# Mutations in a minibinder against a Thorarchaeota SH3 domain-containing protein

The target is an SH3 domain-containing protein from Candidatus Thorarchaeota.

Target sequence: MKIAKVLKSHESEILKTLVLKKGEQLEGQEKETRWDGWLWCRTKAGVDGWVPKSYLEPLSEPRQYHLLQDYTSKELKVQPGDEVMVLIEESGWAWARSPMGEEGWVPLENLADVKTQPESVPDLTK

Starting binder sequence: HISEEDKKEILSLIDKIIDSVEDREKTQEAYEKLEKVGEVGEMIANEVNGVYHEVSSLSKDGLDAEVVKEKLRELRESFIEKYIYGGELQ

This is the structural model for those sequences.
Amino acid sequence: MKIAKVLKSHESEILKTLVLKKGEQLEGQEKETRWDGWLWCRTKAGVDGWVPKSYLEPLSEPRQYHLLQDYTSKELKVQPGDEVMVLIEESGWAWARSPMGEEGWVPLENLADVKTQPESVPDLTK
Amino acid sequence: HISEEDKKEILSLIDKIIDSVEDREKTQEAYEKLEKVGEVGEMIANEVNGVYHEVSSLSKDGLDAEVVKEKLRELRESFIEKYIYGGELQ
């Protein structure tokens, strides 16, 4: 866990986010993206979105996956000079928390390295 | 099954999204209405959201509005072919 300073602004460009629970079954396929390690998935309700491959377990049926943990595709809006707490690093993105307590994904390339704090357990338990 | 009223509403909402790509509030409003126009409207809304995901995932410097518009126009033509001309060809 570490605090990072924002170098470049980030804001979500997507119209609908995924909000998924551990154990949900998803349809998934490879789709072109600049971000390695993400799978293009569709929920049973028909909502599409990117999911980290590390959060997915392939099932025996083709293109079927089982979600290994709760997941949301929510992105965090940040501006240069902001500081965020990096809770998870995943496939080029950080799941981060703002000083106001809002959480979401931010590209790691938008963040600078800052001093690593002594390790503490983030409040990410379900 | 999709009513003639729903076909017109879906097409109108796609056009509003295309015209409003640079206006997030207007785009979001039209998207949410589209999502509620029956099963076909919901399916088309998902396709629209997919375009935004696709284009944003390929761009380093934010959303390329012209590429989004181009892909949404393609989606619009596909909808016309399938649901307006195609009717029950499936």

Every structure and binding outcome here is a computed prediction, and none has been measured in an assay.

## Y52F

Versus the starting design, the first baseline, Y52F is predicted to bind about equally well. On binder helix 3, either ring packs against target L15, which suggests that the tyrosine hydroxyl adds little. The baseline keeps Y52.

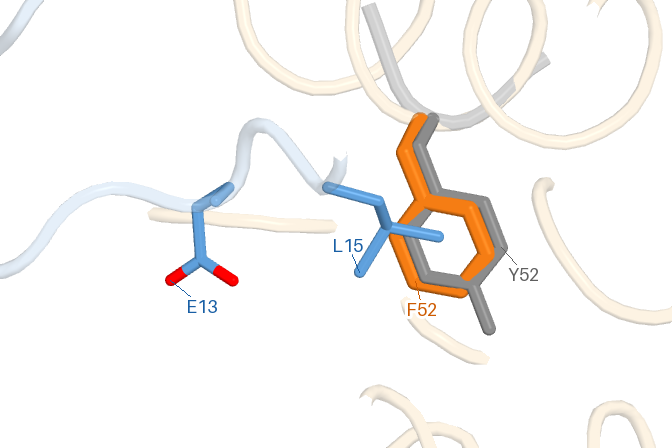
Y52F beside target E13 and L15, with the old side chain in gray, the new one in orange and target residues in blue. Only one of the repeated predictions is pictured each time, with dashes for its possible hydrogen bonds; a bond that most other predictions lack is treated as absent in the text.

## R24N and Q28D

The R24N/Q28D mutant shows a predicted loss in affinity. From binder helix 2, R24 and Q28 hydrogen-bond to the target backbone at S12 and L15, respectively. Their shorter replacements only graze target E11 and L15. Lost reach is a likely cause, though the two mutations cannot be judged separately.

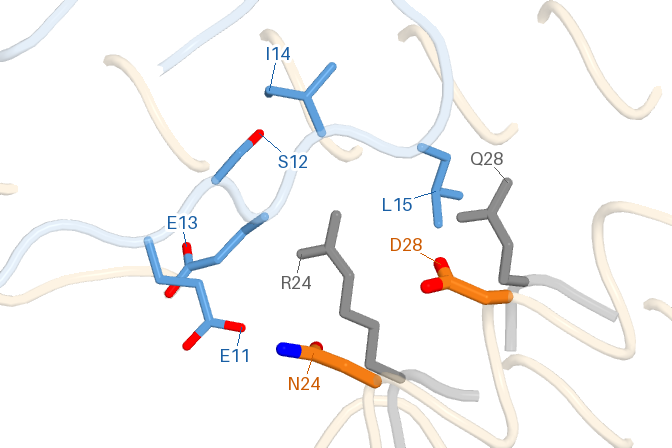
R24N and Q28D beside target E11, S12, E13, I14 and L15.

## V48L and L63A

With V48L and L63A, affinity will probably decrease. Binder position 48, on helix 3, hardly meets target L15 as either valine or leucine. In the following loop, alanine trades the packing of L63 on target E13 for a hydrogen bond from its own backbone. Either mutation could be responsible.

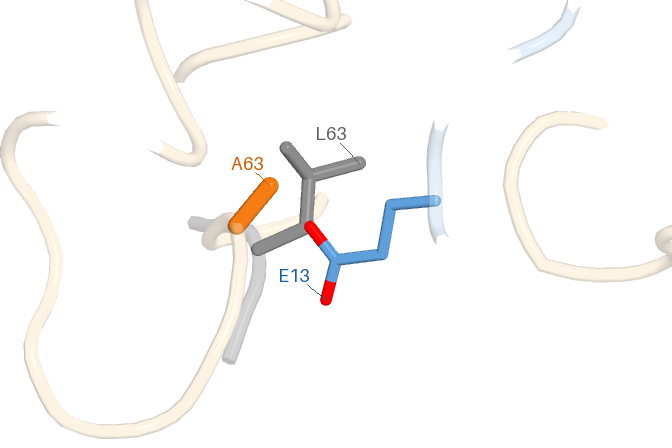
L63A beside target E13.

## S56H and L58Y

Predicted affinity is diminished for S56H with L58Y, both on binder helix 3. Histidine keeps the serine's packing on target E13 and adds a hydrogen bond to it. Tyrosine, however, gives up the leucine's packing on target E32 and T33 and only brushes R34. The new bond apparently fails to offset the lost packing.

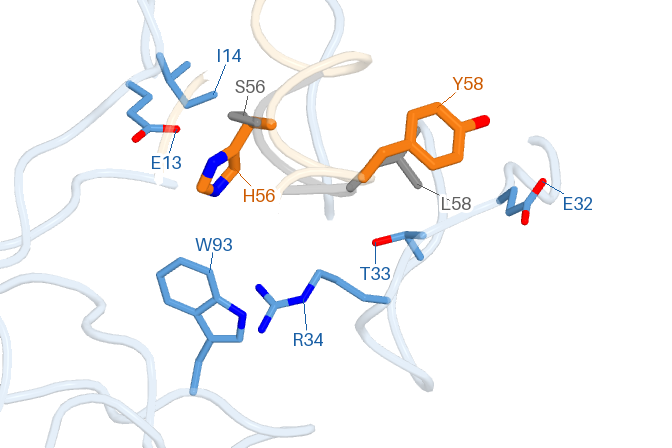
S56H and L58Y with target E13, I14, E32, T33, R34 and W93.

## S57I and L63Q

Together, S57I and L63Q produce weaker predicted binding. On binder helix 3, S57 packs on target T33 and W50 and makes a backbone-to-backbone hydrogen bond with R34. Isoleucine contacts target W35, W50 and W93 but loses that bond, while binder Q63 lets go of target E13. Added hydrophobic contact seems insufficient to cover these losses.

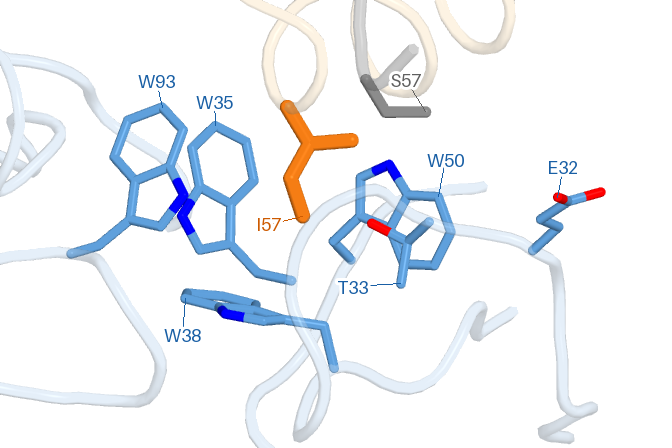
S57I with target E32, T33, W35, W38, W50 and W93.

## S57R

Versus the baseline, S57R is predicted to bind better. Arginine preserves the backbone bond with target R34, adds one from its own backbone to T33, and packs among target W35, W38, W50 and W93. Tryptophan rings suit arginine, whose long chain and flat, cationic tip can lie against their electron-rich faces, and this plausibly explains the gain. S57R is carried into the baseline.

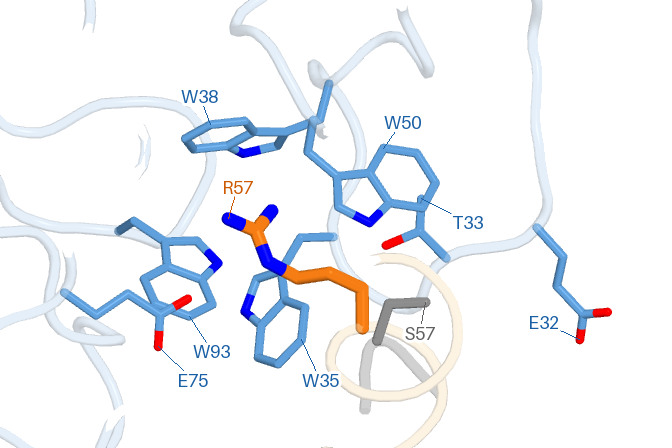
S57R with target E32, T33, W35, W38, W50, E75 and W93.

## V48L and E54L

The V48L/E54L mutant has a computed loss in affinity. Binder L48 again only skims target L15. On helix 3, L54 retains the glutamate's packing on target K31 and W40 and adds W50, but removes a negative charge beside the lysine. That may matter, although V48L could also account for the loss.

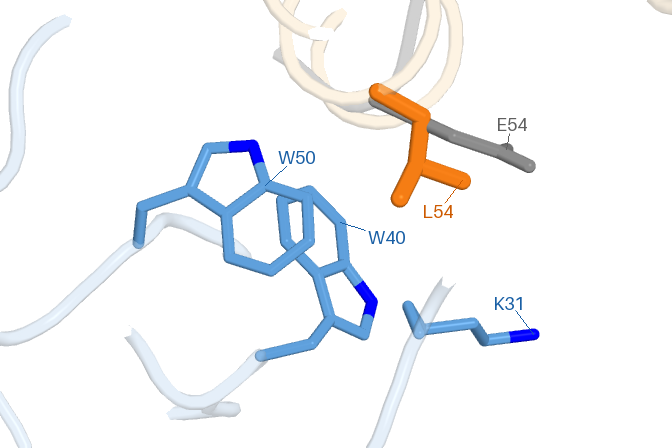
E54L beside target K31, W40 and W50.

## E54M and D61L

With E54M and D61L, affinity is expected to fall. Like leucine, methionine at binder position 54 packs on target K31, W40 and W50. In the binder loop, L61 loses the aspartate's salt bridge to target K8 and finds no lasting contact. Both mutations remove an acid near a target lysine, so charge complementarity probably suffers.

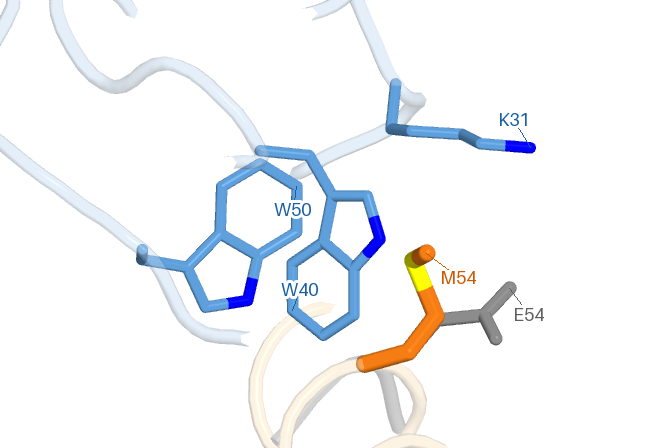
E54M beside target K31, W40 and W50.

## S59E

Predicted affinity is essentially retained with S59E. In the binder loop, serine only brushes target R34 and W35, and glutamate only brushes R34, forming no salt bridge. An opposite charge seems to offer little at such a distance. The baseline keeps S59.

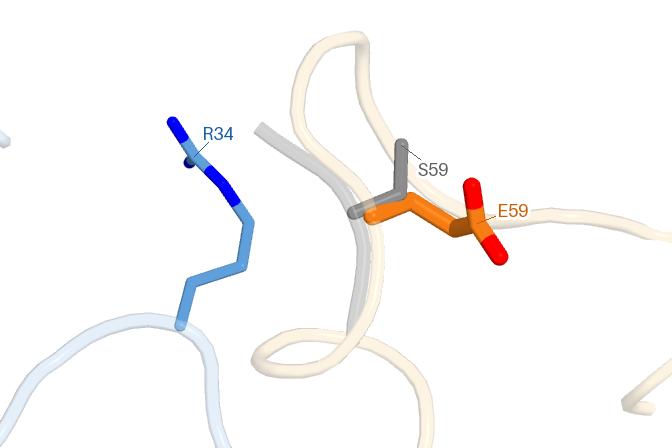
S59E beside target R34.

## V48M

V48M produces weaker binding in the prediction. Methionine, like valine, makes only glancing contact with target L15, so the contacts do not explain the result. Both earlier V48L mutants also fared worse, which hints that the binder's own packing prefers valine here.

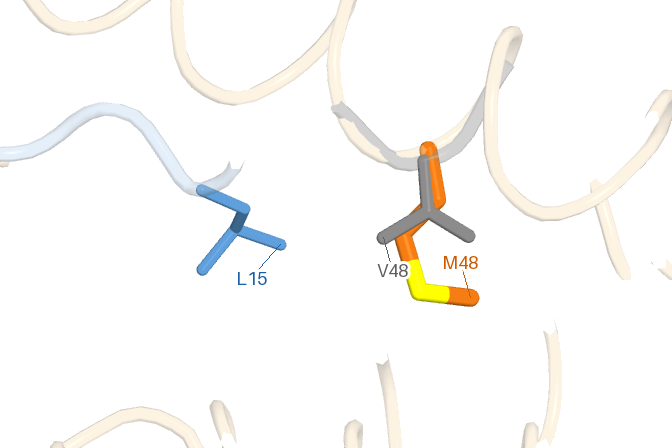
V48M beside target L15.

## N49E and S56Y

Versus the baseline, N49E with S56Y is predicted to bind far worse. On binder helix 3, N49 hydrogen-bonds to the backbone of target L15 and K16 and packs on both, while S56 lies lightly against target E13, I14 and W35. The mutant has no reliable modelled placement, so its contacts cannot be read. Glutamate lacks the amide's hydrogen-bond donor and tyrosine is much bulkier than serine, and either could disrupt the fit.

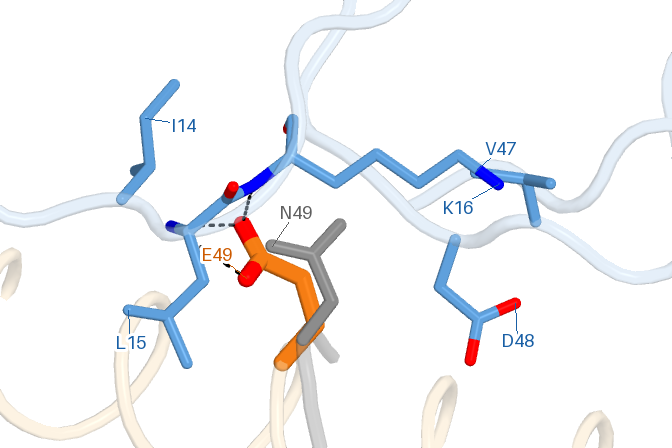
N49E with target I14, L15, K16, V47 and D48.

## Y31F and R57Q

The Y31F/R57Q mutant shows a predicted drop in affinity. On binder helix 2, phenylalanine packs on target L15 and K16 as tyrosine does. Binder Q57 keeps the backbone bond with target R34, hydrogen-bonds to T33 and packs on W35 and W50, but no longer reaches W38 or W93. The shorter, neutral glutamine is the likelier cause, though it is not tested alone.

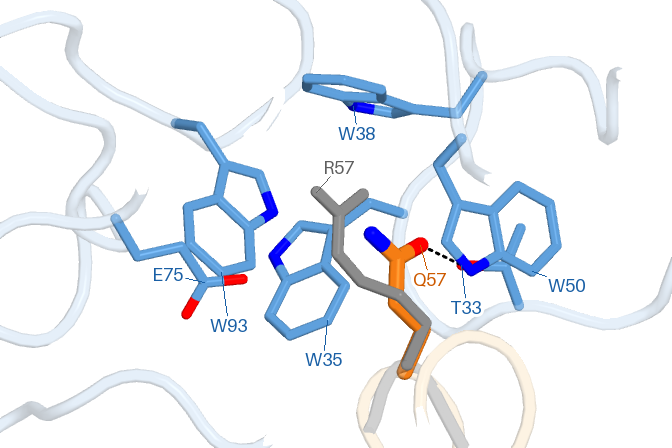
R57Q with target T33, W35, W38, W50, E75 and W93.

## R57I

With R57I, affinity will probably decrease sharply. Isoleucine packs only on target T33 and W50, losing W35, W38 and W93 along with the backbone bonds to T33 and R34. The bond with R34 is absent from both I57 mutants, suggesting that this short, β-branched side chain seats the helix poorly. Hydrophobicity alone appears to be no substitute for arginine.

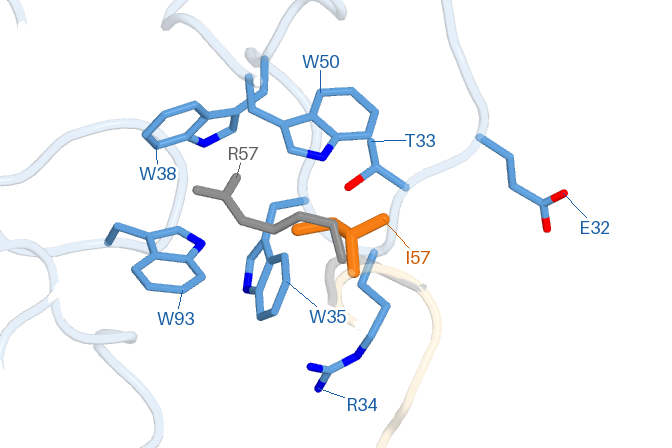
R57I with target E32, T33, R34, W35, W38, W50 and W93.

## N49Y and E54K

Predicted affinity is diminished for N49Y with E54K. Binder Y49 packs on target K16 and V47 but forfeits the asparagine's hydrogen bonds to the target backbone, and binder helix 2 sheds some contacts too. Binder K54 still packs on target K31 and W40, now with like charge facing the lysine. Lost bonds and repulsion may both contribute.

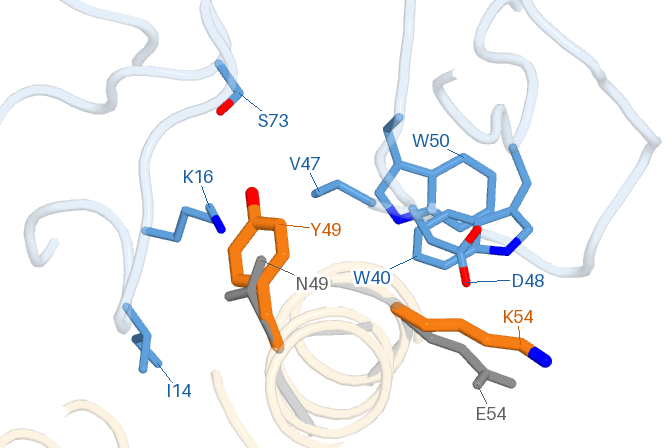
N49Y and E54K with target I14, K16, W40, V47, D48, W50 and S73.

## L63F

L63F leaves predicted binding about unaltered. In the binder loop, phenylalanine packs on target E13 just as leucine does. Binder K60 loses its backbone bond to target K8, as it does with S59E, again at no evident cost. The baseline keeps L63.

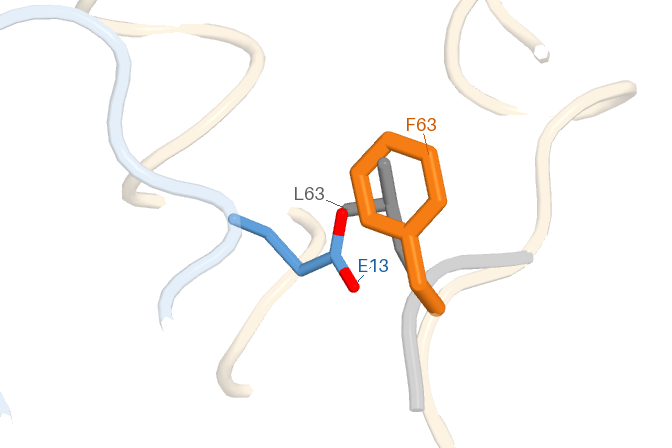
L63F beside target E13.

## R24Y

Versus the baseline, R24Y is predicted to bind worse. Binder R24 hydrogen-bonds to the backbone of target S12 and I14, whereas tyrosine merely packs on E13 and L15. Together with the R24N mutant, this suggests that the target loop favors a long donor able to reach its carbonyls.

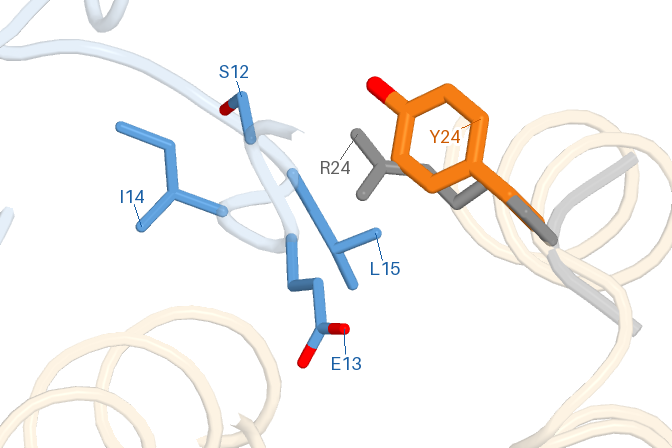
R24Y beside target S12, E13, I14 and L15.

## G50T

The G50T mutant shows a large computed loss in affinity. On binder helix 3, glycine only just meets target W40 and D48. Threonine packs on the first and hydrogen-bonds to the second, but binder H53 loses its bonds to target K16 and W50, and binder R57 its bond to target T33. The added side chain probably props the helix away from the surface.

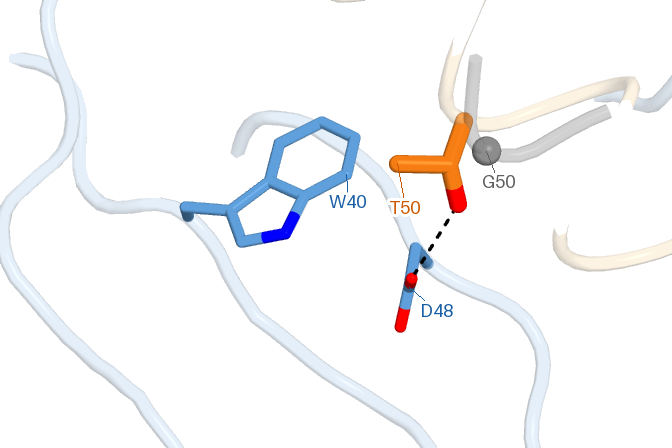
G50T beside target W40 and D48.

## H53A and V67I

With H53A and V67I, affinity is expected to increase. On binder helix 3, alanine keeps the packing on target W40 and the bond from its own backbone to W50, while giving up the histidine's contacts with target I14, K16 and G49. Binder position 67, on helix 4, has no persistent target contact as either residue. A smaller residue may let helix 3 settle, or isoleucine may firm up the binder's fold, but the contacts do not decide this. Both mutations are carried forward.

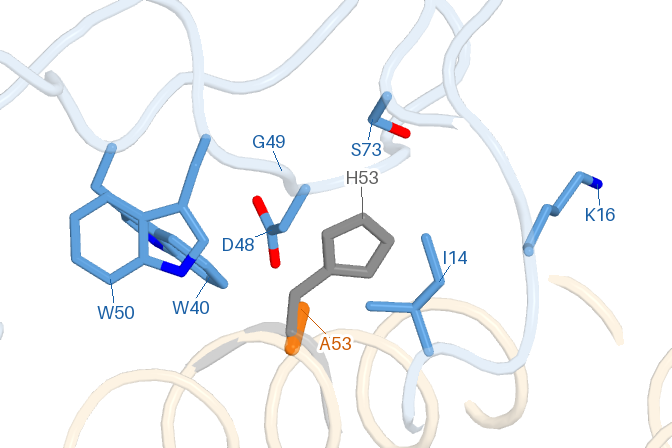
H53A with target I14, K16, W40, D48, G49, W50 and S73.

## The resulting design

The best design overall combines H53A, S57R and V67I. It is predicted to bind far better than the starting design, with a confidently modelled interface.

Final binder sequence: HISEEDKKEILSLIDKIIDSVEDREKTQEAYEKLEKVGEVGEMIANEVNGVYAEVSRLSKDGLDAEIVKEKLRELRESFIEKYIYGGELQ

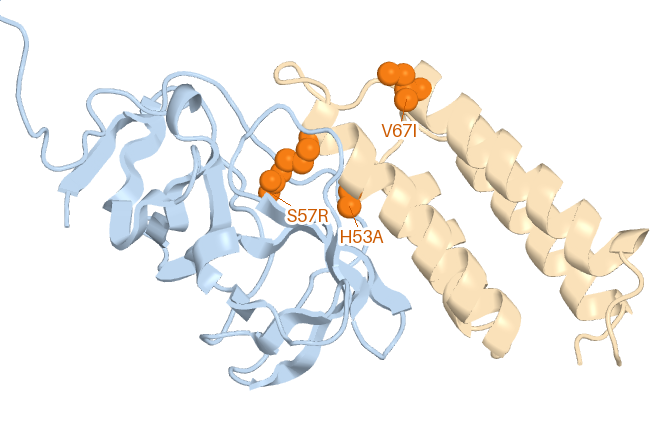
The whole final complex, with the target in pale blue, the binder in pale orange and the side chains that differ from the start as orange spheres.

## What this target wants from a binder

The predictions favor arginine at binder position 57, lying among target W35, W38, W50 and W93 while its backbone bonds to T33 and R34. On the same helix, they favor glycine at binder position 50 and, at least alongside I67, alanine at 53, both facing target W40.

The target loop from S12 to K16 offers backbone hydrogen bonds, taken up by binder R24, Q28 and N49, with the clearest evidence for R24. Binder T27, Y31 and Y52 cover target L15, and phenylalanine serves about as well at 52. Binder E35, E54 and D61 pair with target K16, K31 and K8, respectively. Keeping these acids looks prudent, although E35 is untested and the others are changed only in double mutants. At the edge, binder position 59 tolerates glutamate and 63 tolerates phenylalanine.

The predictions disfavor isoleucine at binder position 57, threonine at 50, and a longer side chain at 48. With less certainty, they also disfavor replacing N49 or adding bulk at 56 and 58. Throughout, new contacts tend to be a poor trade when they displace hydrogen bonds involving the target's backbone.